Nanobody variants against an NlpC/P60 domain-containing protein

The target is an NlpC/P60 domain-containing protein from Alphaproteobacteria.

Target sequence: MARPDSGANLAMAAAGFIGCPFRLQGRDPAHGLDCVGLVAVSLAAAGISPKSPSGYGLRNLFVGQWLHFAAASGLAPSPGPIRTGDVVLMALGHGQHHLVIAESGSSVIHAHAGLGKVVRQPLDPQWRVVAKWHAAPQKGD

Starting nanobody, numbered sequentially rather than by an antibody scheme: QLQLVESGGGLVQAGGSMRLSCAASRNFNSPNMGWHRQAPGKQRELVAKIISDGLYYADSVKGRFTISRDNTKNTVYLQMNSLKVEDTAVYYCAAYDSDERRMYWGQGTQVTVSS

The predicted pose of the binder on its target:
Amino acid sequence: MARPDSGANLAMAAAGFIGCPFRLQGRDPAHGLDCVGLVAVSLAAAGISPKSPSGYGLRNLFVGQWLHFAAASGLAPSPGPIRTGDVVLMALGHGQHHLVIAESGSSVIHAHAGLGKVVRQPLDPQWRVVAKWHAAPQKGD
Amino acid sequence: QLQLVESGGGLVQAGGSMRLSCAASRNFNSPNMGWHRQAPGKQRELVAKIISDGLYYADSVKGRFTISRDNTKNTVYLQMNSLKVEDTAVYYCAAYDSDERRMYWGQGTQVTVSS
């Protein structure tokens, strides 16, 4: 199991969820996912053991709860340009934040509340990167 | 371990038809099965998906491709009609196993559409 493949594996797992319904606080692909839920199920589907926040709204949970979740889930800060398999916290403006999974440096997968489903889209140049993470090498490989 | 095996690919003339199959190696509870494709030098893209009560098709294939599922055979199909050269790609089956909470992908089957 090659460590560079962990980002590709996460991006591939996320790609498998494209088309799944959106649901606030959703953690089950059959019934719906929010942006945190998509990251959580994608990490699990790629063989990583995620922890996810619960009981909170999108706006207030992303900054505080996601930072805690990332650390607890074995994600490490990802320096440099966005690359395949990065989990990226984006600022959309007006105090809104959103989590996406990079499929490439120019394409992201995320749970889109407005469209009601998980979608792939070009990276929006108006979104500002707040922080990003990448799966750390797994022990026992 | 769940395995997904694609079959049915090959060489076809533009305007022709082809049917892909994706057979699962065992029964499993999947609320999410679909076909993706990757053309040379391009990112993998979703082509068609069956989710719970709904179907999805990429705009580029609507009206030409049909996804269907035979639960008695643990198989999902992609019927591709009116094929175009830009449909040339490796086609991959993906399925989520909700009991294991794992995403599975097949090895891919090449579809080549010649003019």
């Amino acid at each position: 199991m090659a460590r560079p493949d962990s980002g590709a594996n996460l991006a591939m797992a996320a790609a498998g969820f494209i088309g799944c319904p959106f649901r606030l606080q959703g953690r089950d692909p059959a019934h719906g996912l929010d942006c945190v839920g998509l990251v959580a199920v994608s990490l699990a589907a790629a063989g990583i053991s995620p922890k996810s926040p619960s009981g909170y709204g999108l706006r207030n949970l992303f900054v505080g709860q996601w930072l805690h979740f990332a650390a607890a889930s074995g994600l490490a800060p990802s320096p440099g340009p966005i690359r395949t398999g990065d989990v990226v916290l984006m600022a959309l403006g007006h105090g809104q934040h959103h989590l996406v999974i990079a499929e490439s440096g120019s394409s992201v997968i995320h749970a889109h509340a407005g469209l009601g489903k998980v979608v792939r889209q070009p990276l929006d140049p108006q979104w500002r990167v707040v922080a990003k993470w990448h799966a750390a090498p797994q022990k026992g490989d | 371990q769940l395995q997904l095996v694609e079959s049915g690919g090959g060489l076809v003339q533009a305007g022709g038809s082809m049917r892909l199959s994706c057979a699962a190696s065992r029964n499993f509870n999947s609320p999410n099965m679909g076909w993706h494709r990757q053309a040379p030098g391009k990112q993998r893209e979703l082509v068609a998906k069956i989710i719970s009560d709904g179907l999805y098709y990429a705009d580029s294939v609507k009206g030409r491709f049909t996804i269907s599922r035979d639960n008695t055979k643990n198989t999902v199909y992609l019927q591709m009609n009116s094929l175009k050269v830009e449909d040339t790609a490796v086609y991959y089956c993906a399925a989520y196993d909700s009991d294991e909470r794992r995403m599975y992908w097949g090895q891919g089957t090449q579809v080549t559409v010649s003019s």

All the structures and binding effects described here come from computational prediction, not from laboratory measurement.

Trial 1. Taken on its own, Y96S is predicted to disfavor binding strongly. In the starting design, this CDR3 tyrosine rests against the target's F17 and P29. With serine, the nanobody has no reliable placement on the target, which suggests that a small polar group cannot replace the ring on this hydrophobic patch.

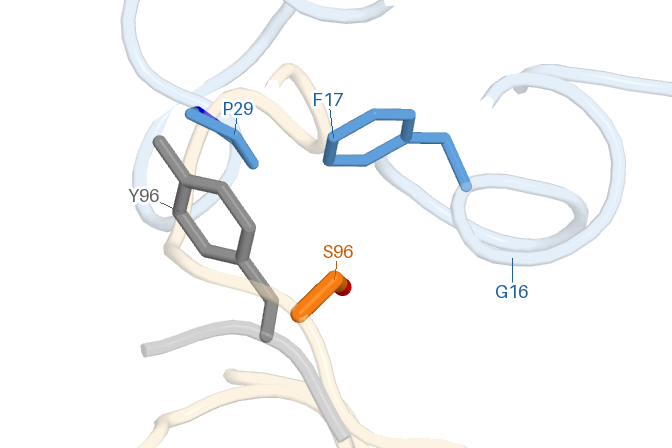
Y96S laid onto the earlier design's pose, with the old side chain gray, the new one orange, and target G16, F17 and P29 blue. Each close-up shows one of several predicted models, with close polar atoms joined by dashes; only those that persist from model to model count as bonds in the text.

Trial 2. Relative to the starting design, N32Y is expected to bind far worse. The CDR1 asparagine hydrogen-bonds to the backbone of target G16, whereas the tyrosine variant yields no convincing complex. There may be too little room for a ring so close to the target's helix.

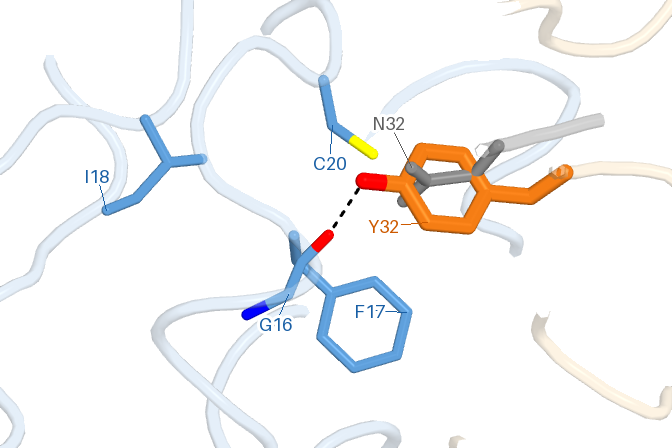
N32Y beside target G16, F17, I18 and C20.

Trial 3. After R102Y, the binder is predicted to bind much more loosely. R102, in CDR3, lies against target A45, and the mutation leaves the binding arrangement uncertain. Perhaps a flexible arginine follows this helix end better than a rigid ring can.

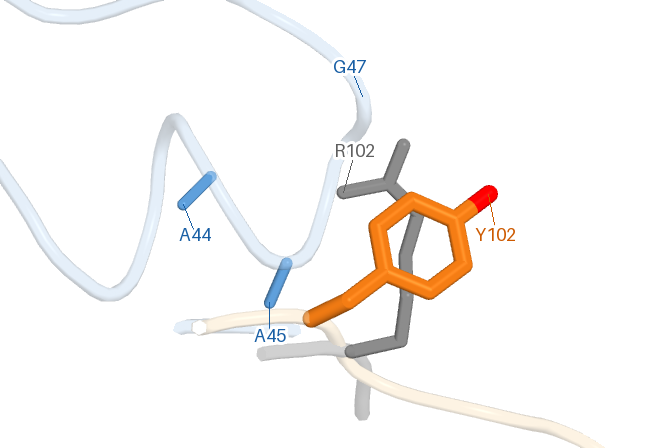
R102Y with target A44, A45 and G47.

Trial 4. For K49N, modelled binding stays about the same. The CDR2 lysine hydrogen-bonds to the backbone of target G16 and I18 and leans on I18 and G19. Asparagine keeps the bonds but gives up that packing. In possible compensation, binder H36 meets target A15, and binder I51 meets target G19 and C20. We stay with the starting design.

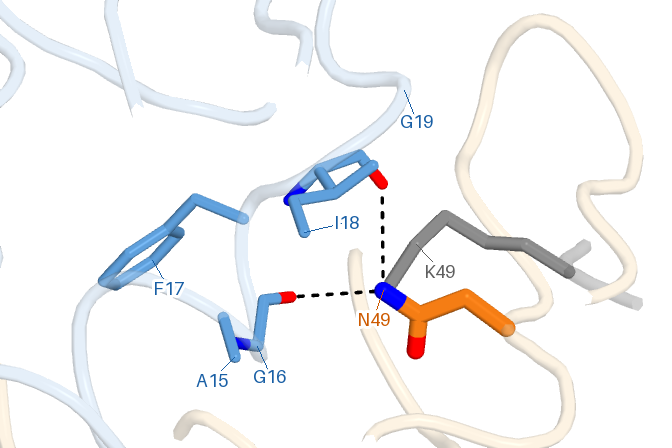
K49N along the target stretch from A15 to G19.

Trial 5. On its own, R101K is predicted to favor binding. The CDR3 arginine only grazes target A44 and A45, while lysine forms a backbone-to-backbone hydrogen bond with A45. Notice that the charge is unchanged and the bond uses the main chain, so the slimmer side chain may simply let the loop settle better. This becomes the best design so far.

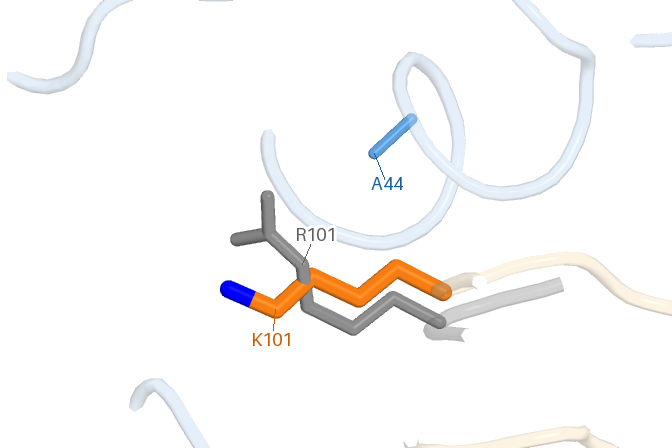
R101K next to target A44.

Trial 6. Relative to the best design so far, N32S is expected to bind far worse. In that design, binder N32 only brushes target G16, F17, C20 and P29, and serine retains light contact with just G16 and C20. Serine may underfill the space, though such faint contacts hardly explain so large an effect.

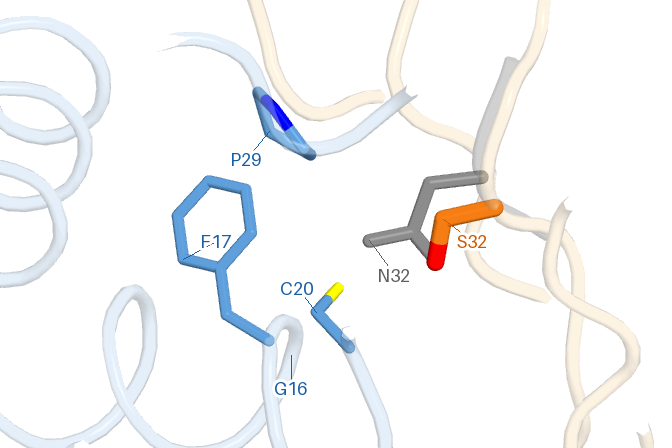
N32S among target G16, F17, C20 and P29.

Trial 7. After N32Y, this time with K101 in place, predicted binding is much looser. Asparagine's light contacts around target G16 give way to a complex that cannot be modelled with confidence. Since a smaller and a larger residue both fare badly, the site seems to need asparagine's particular size and polarity.

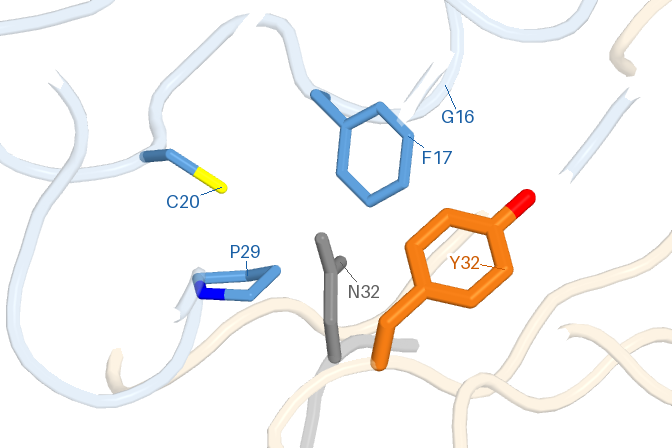
N32Y near target G16, F17, C20 and P29.

Trial 8. For R102F, computed binding deteriorates sharply. In the best design so far, R102 hydrogen-bonds to the backbone of target A45 and sits against A45 and G47. The phenylalanine variant finds no dependable position. An aromatic ring, with or without a hydroxyl, appears to be a poor substitute for this long, charged side chain.

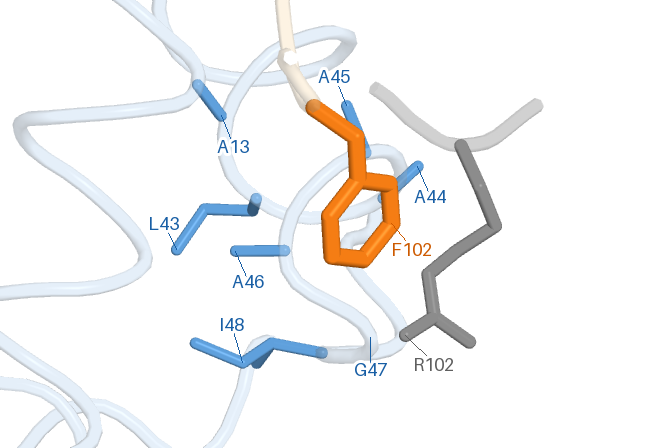
R102F laid onto the earlier design's pose, with target A13 and L43 through I48.

Trial 9. Taken alone, D53R is predicted to disfavor binding. This CDR2 aspartate skims target R23, A30 and H31, and arginine skims only A30 and H31. Elsewhere, a backbone hydrogen bond between binder R44 and target R120 disappears. Turning a negative charge positive near target R23 could be repulsive, and we keep D53.

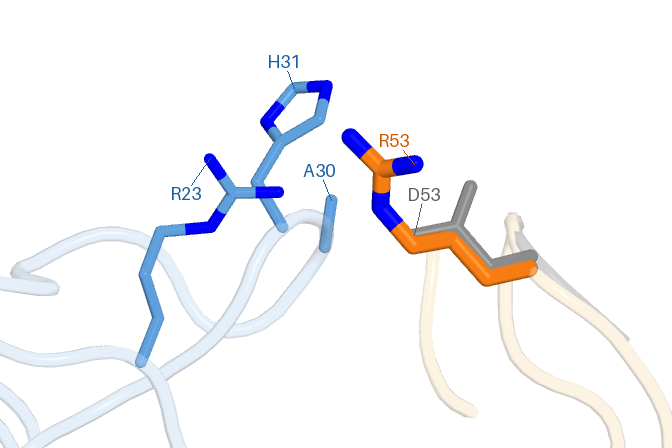
D53R with target R23, A30 and H31.

Trial 10. Compared with the best design so far, Y56I is expected to bind better. This CDR2 position trades a glancing contact with target K117 for one with G19. Binder W105 gains packing against target G16, while binder K49 loses its packing against G19. The compact isoleucine may help indirectly, by letting its neighbors adjust. We carry I56 forward with K101.

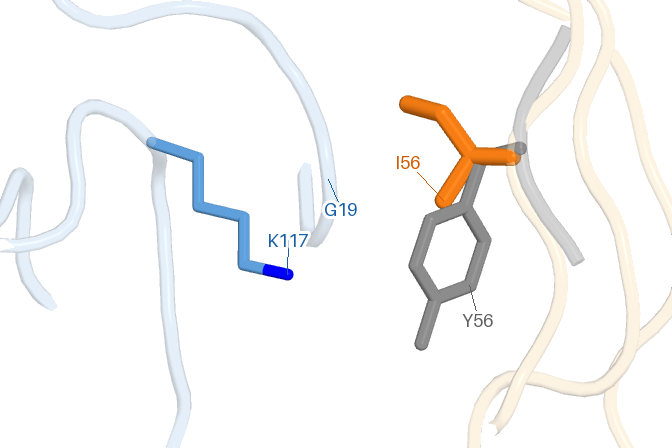
Y56I with target G19 and K117.

Trial 11. After M103L, the binder is predicted to hold on much more loosely. Either side chain at this CDR3 position covers target A13, G16 and F17, but the surroundings shift. Binder R102 loses its packing against target A45, and binder W105 loses its hydrogen bond to the M12 backbone and its packing against A15. New contacts from framework residues H36, Q43 and R44 apparently do not compensate. Branched leucine may seat the target helix differently from flexible methionine.

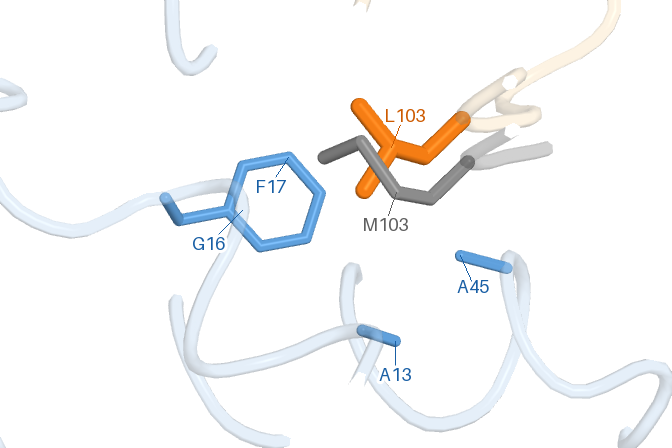
M103L with target A13, G16, F17 and A45.

Trial 12. For K49H, modelled binding deteriorates greatly. Lysine donates hydrogen bonds to the target backbone at G16 and I18, while histidine gives no trustworthy complex. Because asparagine is tolerated here, lost charge is an unlikely explanation by itself. More plausibly, the ring cannot aim a donor at those backbone atoms.

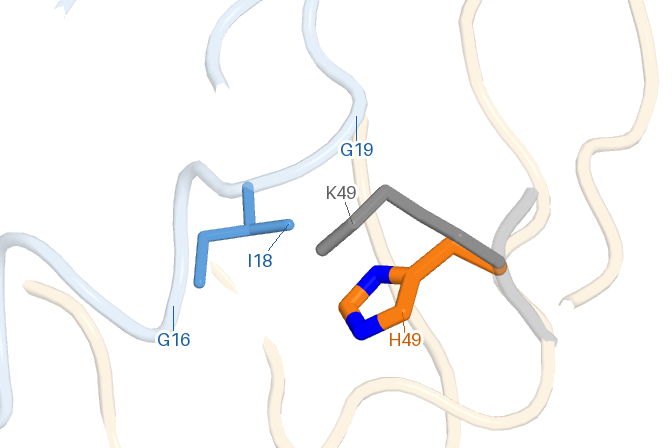
K49H laid onto the earlier design's pose, beside target G16, I18 and G19.

Trial 13. Taken together, K49Q and R102V are predicted to disfavor binding strongly. Beforehand, K49 bonds to the backbone of target G16 and I18, and R102 rests on target A45. Afterward, the placement is too uncertain to read contacts from. The other R102 results make valine a suspect, but we cannot separate the two mutations.

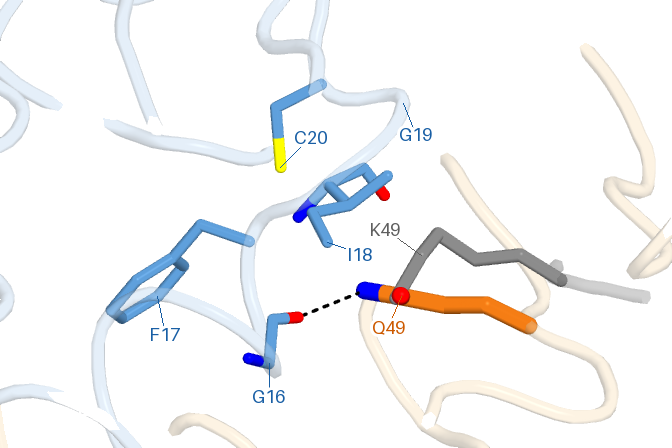
K49Q along the target stretch from G16 to C20.

Trial 14. Relative to the best design so far, P31D with S52G is expected to bind better. Position 31, in CDR1, still lies against target A30, and position 52, in CDR2, still just brushes it. Binder N32 regains its hydrogen bond to the target G16 backbone, and binder I51 moves from target P21 onto C20 and A30, although binder W105 loses its packing against G16. Removing a proline and adding a glycine may free the loops to adjust, but neither mutation can take the credit alone. We carry both forward.

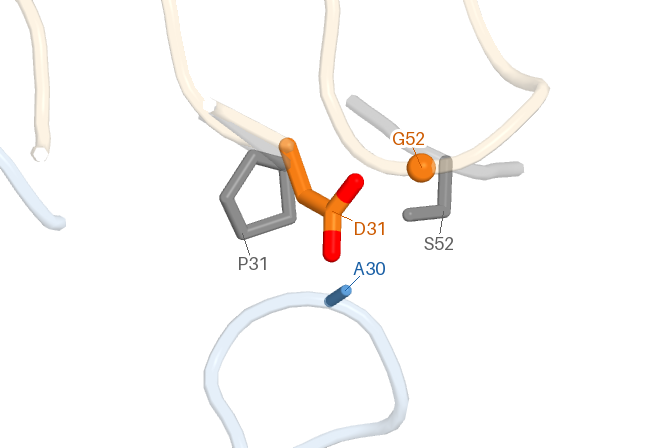
P31D and S52G near target A30.

Trial 15. After K101I, predicted binding is much looser. Isoleucine lies against target A44, but the main-chain hydrogen bond to A45 is gone. Next door, binder R102 loses its own bond to A45 and its packing against A45 and G47. Branching close to the backbone may distort this part of CDR3, so we keep lysine.

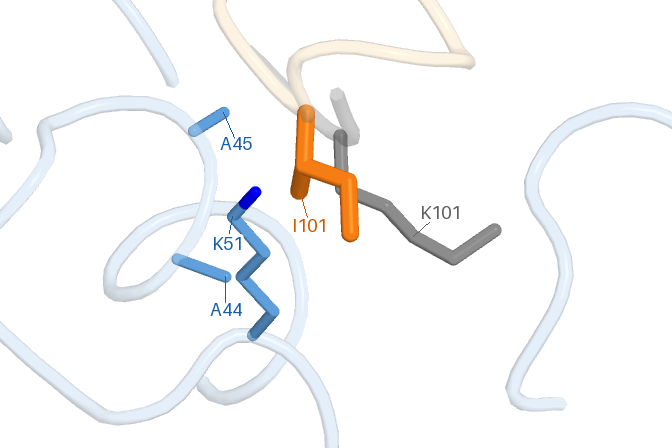
K101I with target A44, A45 and K51.

The best design overall comes from trial 14. It carries P31D, S52G, Y56I and R101K, its interface is modelled with confidence, and it is predicted to bind far better than the start.

Final sequence: QLQLVESGGGLVQAGGSMRLSCAASRNFNSDNMGWHRQAPGKQRELVAKIIGDGLIYADSVKGRFTISRDNTKNTVYLQMNSLKVEDTAVYYCAAYDSDEKRMYWGQGTQVTVSS

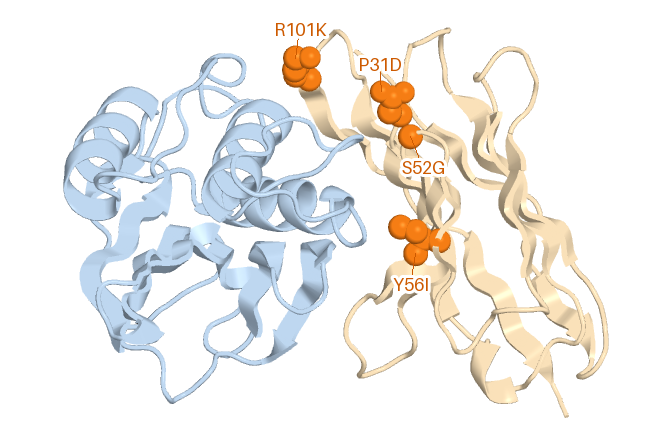
The whole final complex, with the target pale blue, the binder pale orange, and side chains that differ from the start as orange spheres.

So what does this target want from a binder? The predictions favor hydrophobic cover for its M12 to F17 helix, together with hydrogen bonds to its exposed backbone. The cover comes from the binder's aromatic Y96, its unbranched M103 and its framework W105, which is never varied here. For the target backbone at G16 and I18, they favor asparagine at binder position 32 and a suitable donor at 49, either lysine or asparagine. Around target A45, they favor lysine at 101 and arginine at 102, with the CDR3 main chain supplying part of the bonding.

Toward the edges, the predictions favor a compact isoleucine at binder position 56 and the pairing of D31 with G52. They argue against shrinking Y96 to serine, resizing N32, placing rings at 49 or 102, putting branched hydrophobic residues at 101 or 103, and introducing arginine at 53, near target R23.